# Side-chain replacements in a minibinder

The target is the gamma-butyrobetaine hydroxylase-like N-terminal domain-containing protein from Poribacteria bacterium.

Target sequence: MNEYQPVEIRRLSNSLFIQWKDGIESECTYRILRQNCPCARCDALRIEKNPLQILPSEEYWEELQIVNIQKVGKYAIRIQWSDGHKTGIYTYDFLRELIEL

Starting binder sequence: SNNPNGSGGGAGPAVFREILEEQYEELVEFLIRRGDASRRNIRRDFRRYLMKLKEVFRDDPDLLRVVEDIARKYGVRL

The two are predicted to dock like this:
Amino acid sequence: MNEYQPVEIRRLSNSLFIQWKDGIESECTYRILRQNCPCARCDALRIEKNPLQILPSEEYWEELQIVNIQKVGKYAIRIQWSDGHKTGIYTYDFLRELIEL
Amino acid sequence: SNNPNGSGGGAGPAVFREILEEQYEELVEFLIRRGDASRRNIRRDFRRYLMKLKEVFRDDPDLLRVVEDIARKYGVRL
């Protein structure tokens, strides 16, 4: 059974805080969450490894926020970002492994 | 009313379907902007994504059914 179930998910100023059912607490910056968005478009972008890719500025990352979080089934959340990106479905296993303790 | 059991805790199958339709549209738009929007490229990239979701939701038959329905809608064989 998946032991990684959140008890609370909270948006901080530049990071997502998660309290897990097993008592662990985790925090992941919005930049890392957004850079690792698992949606179909972002996955295609990573696999393509385009050398002509234009990277966002540091100002973009400093201003990035989560607009909404919505549960998807028993094992994931959908995150809607302030840059308009809203298709990422992040599993709890993915979040636990991505977020350093 | 008995219908539709609005899931108080999360997105139900109908919302999940909308999210997957949005992902398809976003992928197509991305590939168009890059000049890579052949039917083959779209299907390849979307199939890869749907296969990941199928594994994630293997214990959720209602959401699995949505994944399968979406694959059929867009001509993707899982």

All structures and binding effects described here are computed, not measured.

## G9L + E22M

True or false: compared with the starting design, G9L + E22M changes binding very little.

False; predicted binding deteriorates sharply. The binder's loop residue Gly9 only grazes target Lys71, while Glu22, in its first helix, forms a salt bridge with target Arg78. The candidate cannot be placed reliably on the target, so its contacts are unknown and neither replacement can be blamed alone. The starting design remains the running best.

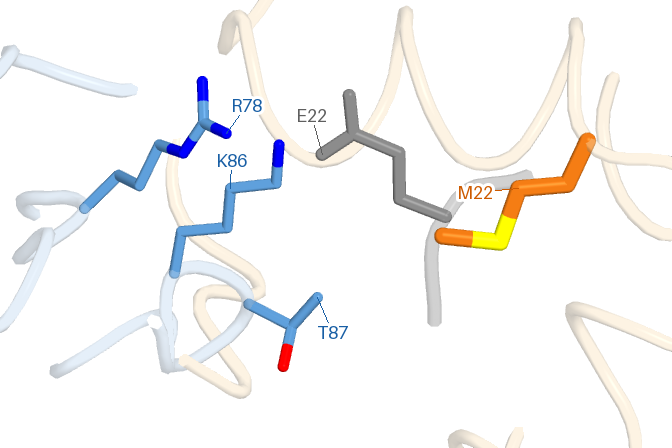
E22M, laid onto the earlier design's pose, with the old side chain in gray, the new one in orange and target Arg78, Lys86 and Thr87 in blue. Only one of the repeated predictions is pictured each time, with dashes for its possible hydrogen bonds; only those that persist from model to model count as bonds in the text.

## K52R

Suppose K52R is introduced. What happens to binding?

Little change is predicted, so Lys52 stays in the binder's second helix. Arginine keeps the positive charge but trades a salt bridge with target Asp43 for a hydrogen bond to the backbone of target Pro38. Binder Glu22 also loses its bridge to target Arg78, suggesting that neither ion pair is essential.

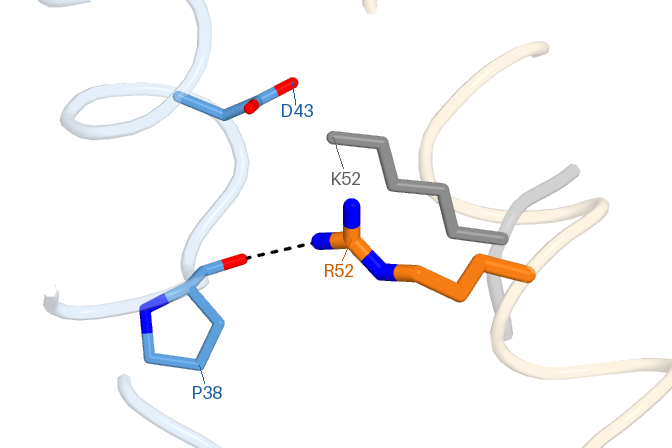
K52R beside target Pro38 and Asp43.

## G10Y

Is binding preserved, improved or reduced following G10Y?

Greatly improved, in the prediction, and this candidate becomes the running best. The binder's loop glycine hardly reaches target Lys71, whereas tyrosine rests against target Lys71 and Gly73. Binder Gly9 gains a backbone hydrogen bond to that lysine, so replacing a flexible glycine may steady the loop along the target's strand. Elsewhere, binder Glu22 moves from target Arg78 to Lys86 and Thr87, and binder Leu27 leaves target Ala40.

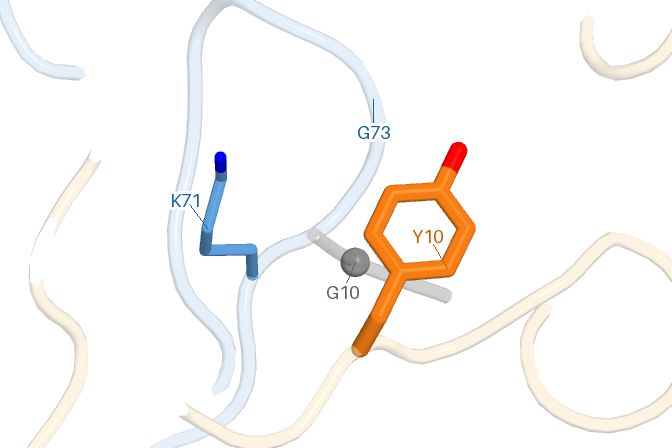
G10Y beside target Lys71 and Gly73.

## A11Y

What would you expect A11Y to do to binding strength, if anything?

It is predicted to weaken it greatly, so binder Ala11 stays. Tyrosine keeps this loop position's packing against target Gln70 and backbone bond with target Lys71. It adds contacts with target Val72 and Arg78, and hydrogen bonds to Gln70 and Arg78. However, binder Glu22 loses target Lys86 and Thr87, and binder Leu63 loses target Val72. Accommodating the large ring may disturb the wider fit.

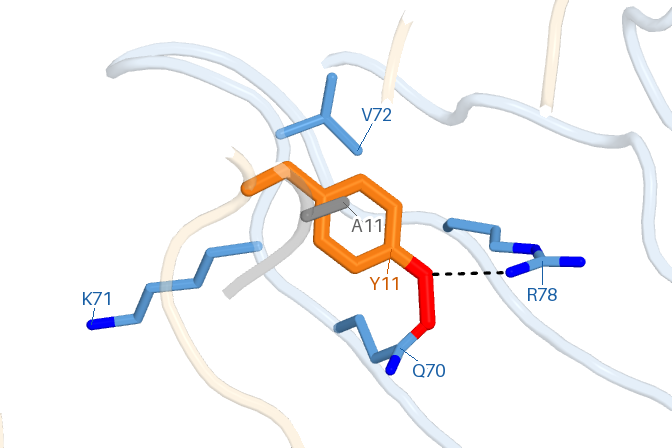
A11Y among target Gln70, Lys71, Val72 and Arg78.

## Y10D + D59K

Does Y10D + D59K favor binding or disfavor it?

It strongly disfavors predicted binding and is dropped. Binder Asp10 still meets target Lys71 but not Gly73, and binder Gly9 loses its backbone bond. In another binder loop, Asp59 pairs with target Lys74 and both touches and hydrogen-bonds to target Tyr75. Lys59 merely brushes that ring and has the same charge as the target lysine. Either replacement could be responsible.

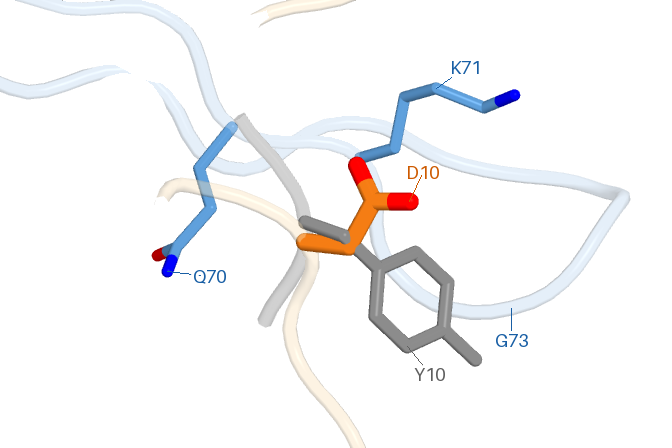
Y10D near target Gln70, Lys71 and Gly73.

## V56L

Is V56L likely to hurt the interaction?

Yes, the predicted loss is large, and Val56 stays in the binder's second helix. Both side chains touch target Thr91, but with leucine, binder Asp59 loses target Tyr75 and binder Phe46 loses target Ala40. The longer side chain may nudge the helix out of a close fit.

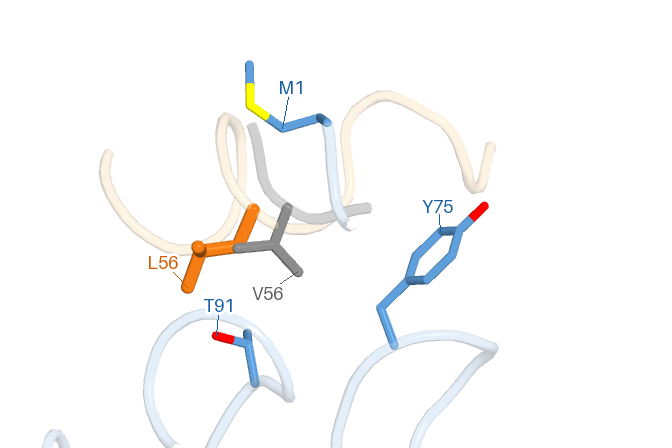
V56L with target Met1, Tyr75 and Thr91.

## D36K

True or false: compared with the running best, D36K changes binding very little.

False; predicted binding improves, and D36K joins G10Y in the running best. The binder's loop residue Asp36 has no lasting contact with the target, while lysine forms a salt bridge with target Glu48. A longer, positive side chain plausibly suits this acidic spot better.

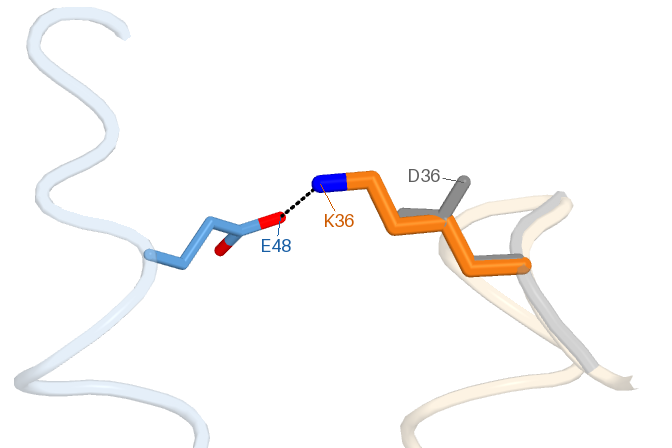
D36K beside target Glu48.

## N2M

Suppose the binder carries N2M. How does it fare?

Predicted binding hardly moves, so the replacement is not kept. Asn2, in the binder's N-terminal loop, skims target Glu8, whereas methionine lies against target Pro6 and Lys71. The cost of ordering a flexible tail may offset the added packing.

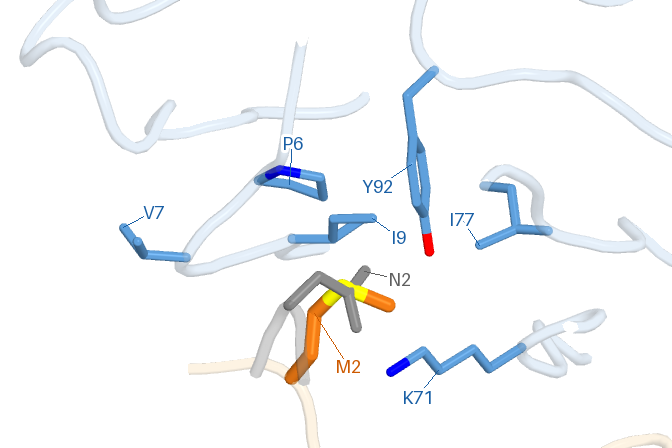
N2M, with the old binder laid onto the new pose, near target Pro6, Ile9, Lys71 and Tyr92.

## I19H

Does I19H leave binding preserved, improved or reduced?

Predicted binding is much reduced, and Ile19 stays. From the binder's first helix, isoleucine sits against target Arg78, Thr87 and Ile89. Histidine hydrogen-bonds to target Gln70 and Arg78 but gives up Thr87 and Ile89. Binder Glu26 also loses target Arg41, and binder Asp59 loses target Tyr75. Polar bonds seem a poor substitute for hydrophobic packing here.

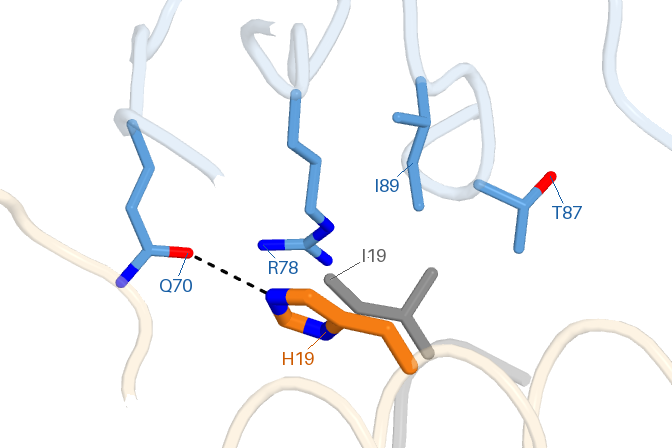
I19H among target Gln70, Arg78, Thr87 and Ile89.

## R48E

What should we expect R48E to do to binding?

Almost nothing, by prediction, and the running best stands. Arg48, in the binder's second helix, forms a salt bridge with target Asp43 and leans on target Ile47. Glutamate holds no persistent contact, which suggests those interactions contribute little overall.

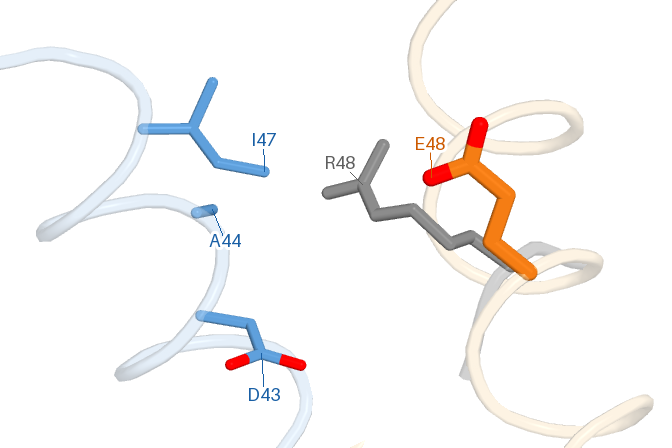
R48E near target Asp43, Ala44 and Ile47.

## F57H

Does F57H favor binding or disfavor it?

It heavily disfavors modelled binding, so Phe57 stays in the binder's second helix. Phenylalanine presses against target Val72, while histidine makes only glancing contact with target Val72, Tyr75 and Ala76. The smaller, more polar ring probably fills this nonpolar patch less well.

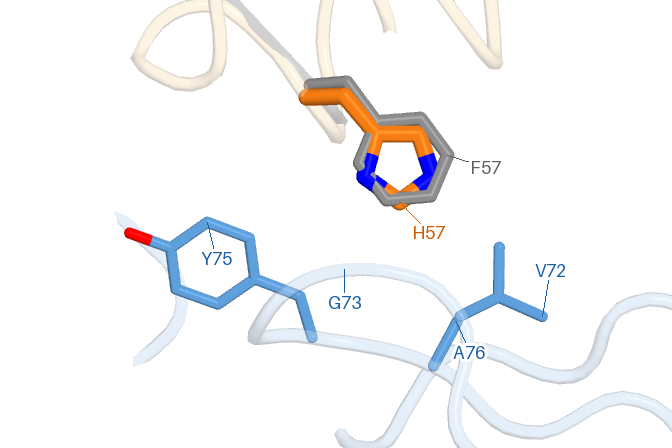
F57H beside target Val72, Gly73, Tyr75 and Ala76.

## S7F + Y10E

Could you say whether S7F + Y10E is likely to hurt the interaction?

It is predicted to stay about the same, and neither replacement is kept. In the binder's N-terminal loop, Ser7 touches target Ile69, and phenylalanine adds target Ile9, Lys71 and Ile77. Binder Glu10 lies against target Lys71 as tyrosine does. Position 10 may not need a ring, or the two effects may cancel.

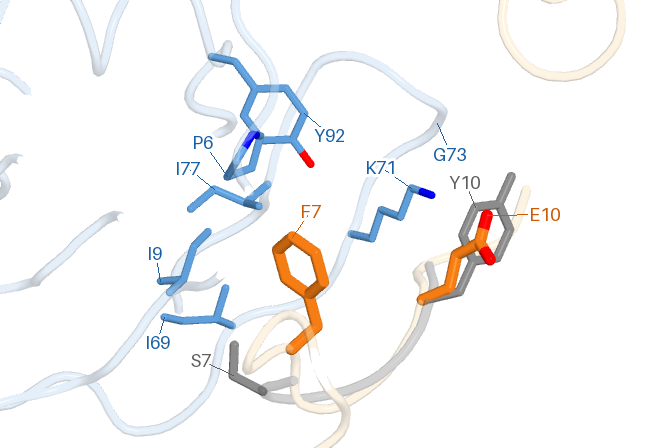
S7F + Y10E near target Ile9, Ile69, Lys71, Gly73 and Ile77.

## G9L + L27W

True or false: G9L + L27W makes little difference to binding.

False; computed binding falls steeply, and the pair is dropped. Binder Leu9 retains the loop's backbone bond with target Lys71, and Trp27, in the binder's first helix, still meets target Ala40. Yet binder Glu26 loses packing against target Thr87, and binder Arg48 loses target Asp43 and Ile47. Given R48E, losing the arginine's contacts is unlikely to explain the fall. Extra bulk at either position may strain the fit.

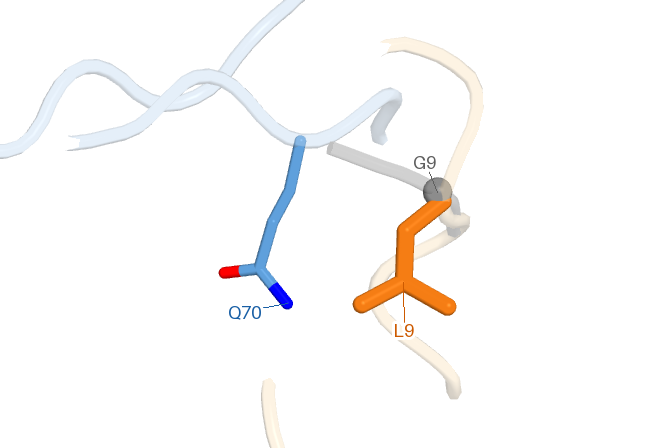
G9L beside target Gln70.

## F30K

Suppose F30K is introduced. What becomes of binding?

It is expected to weaken, so Phe30 stays in the binder's first helix. Both side chains lie across the target's helical residues Arg41, Ala44 and Leu45, and lysine adds a salt bridge with target Glu48. A broad ring probably covers this surface better, and that glutamate already has a partner in binder Lys36.

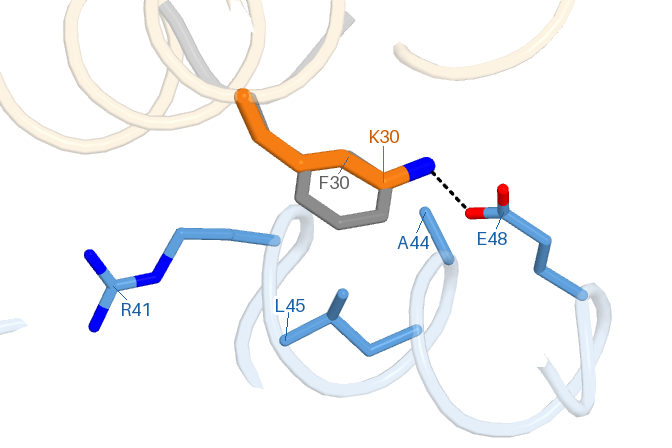
F30K against target Arg41, Ala44, Leu45 and Glu48.

## Y49A + L63Y

Is binding preserved, improved or reduced after Y49A + L63Y?

Improved, according to the prediction, and both replacements enter the running best. In the binder's second helix, Tyr49 touches target Cys39 and Ala40, while alanine keeps only the latter. In its third helix, Tyr63 retains leucine's contact with target Val72 and extends to Gly73.

Binder Phe57 also gains target Tyr75, and hydrogen bonds appear from binder Arg34 to target Gln53 and from binder Asp59 to target Lys74. Less bulk at one site and more at the other may seat the helices better, but neither replacement can be credited alone.

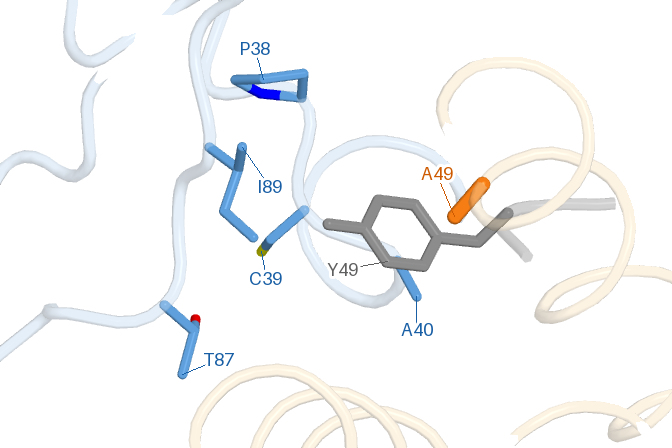
Y49A near target Pro38, Cys39, Ala40, Thr87 and Ile89.

## Y10E + A11V

What effect, if any, would you expect from Y10E + A11V?

Essentially none on predicted binding, so the running best is unchanged. In the binder's loop, Glu10 keeps target Lys71 but loses Gly73. Binder Val11 preserves alanine's contacts and adds target Val72, while binder Leu53 gains target Ile89. Valine seems easier to accommodate at position 11 than tyrosine, though the paired effects could offset each other.

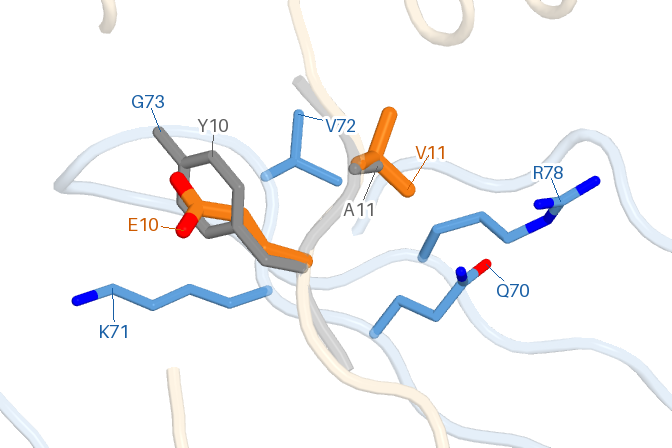
Y10E + A11V with target Gln70, Lys71, Val72, Gly73 and Arg78.

## L20V + Q23I

Does L20V + Q23I work for binding or against it?

Strongly against it, in the prediction, and neither first-helix replacement is kept. Binder Leu20 scarcely reaches target Ile89, and valine makes no lasting contact. Binder Gln23 nestles against target Cys39 and Thr87 and hydrogen-bonds to the backbone of target Ala40 and Thr87. Isoleucine, lacking the amide, keeps only the Thr87 packing. Losing those bonds is a plausible cause, although L20V may contribute.

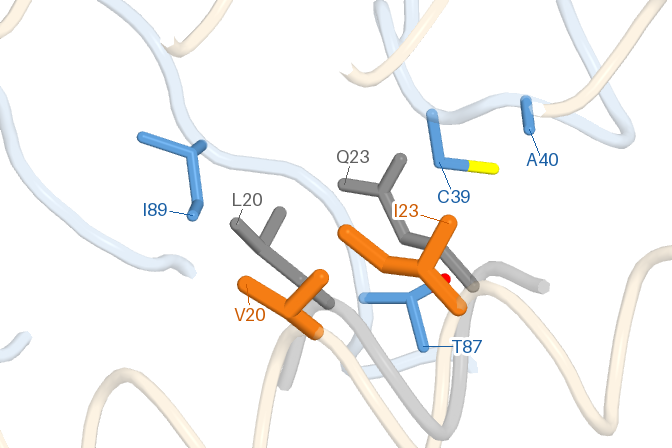
L20V + Q23I near target Cys39, Ala40, Thr87 and Ile89.

## G8S

Is G8S likely to harm the interaction?

No, predicted binding stays much the same, and binder Gly8 remains. This loop position only skirts target Asn68 and Ile69. Serine adds an equally faint touch on target Gln70, apparently too little to matter.

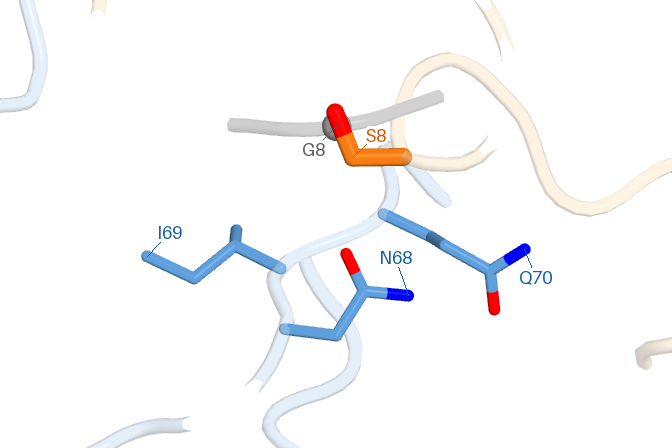
G8S beside target Asn68, Ile69 and Gln70.

## The best design overall

The best candidate carries G10Y + D36K + Y49A + L63Y and is predicted to bind far better than the starting design.

Its sequence: SNNPNGSGGYAGPAVFREILEEQYEELVEFLIRRGKASRRNIRRDFRRALMKLKEVFRDDPDYLRVVEDIARKYGVRL

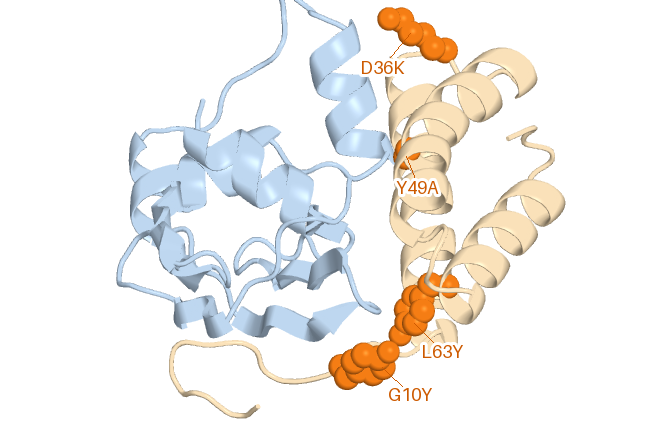
The whole complex, with the target in pale blue, the binder in pale orange and the side chains of G10Y + D36K + Y49A + L63Y as orange spheres.

## What does this target want from a binder?

The predictions favor a binder loop whose Gly9 and Ala11 form backbone hydrogen bonds with target Lys71, with a side chain at position 10 resting against that lysine. Tyrosine is best supported there, though glutamate is tolerated alongside S7F or A11V. Position 11 appears to suit a small residue.

They also favor well-fitted hydrophobic side chains: binder Ile19 against target Thr87 and Ile89, binder Phe30 across target Arg41, Ala44 and Leu45, binder Val56 at target Thr91, and binder Phe57 at target Val72. The binder's small Ala49 and aromatic Tyr63 are favored as a pair. Among polar contacts, the evidence is clearest for binder Lys36 facing target Glu48. Paired replacements also suggest keeping binder Gln23, which bonds to the target's backbone, and binder Asp59, beside target Lys74 and Tyr75.

The predictions argue against polar replacements at binder positions 19, 30 and 57, a large ring at 11 and a longer side chain at 56. G9L is suspect, though never tested alone. Binder positions 2, 8, 48 and 52 seem indifferent to the replacements tried, and an added contact is no sure gain, especially when it displaces existing packing.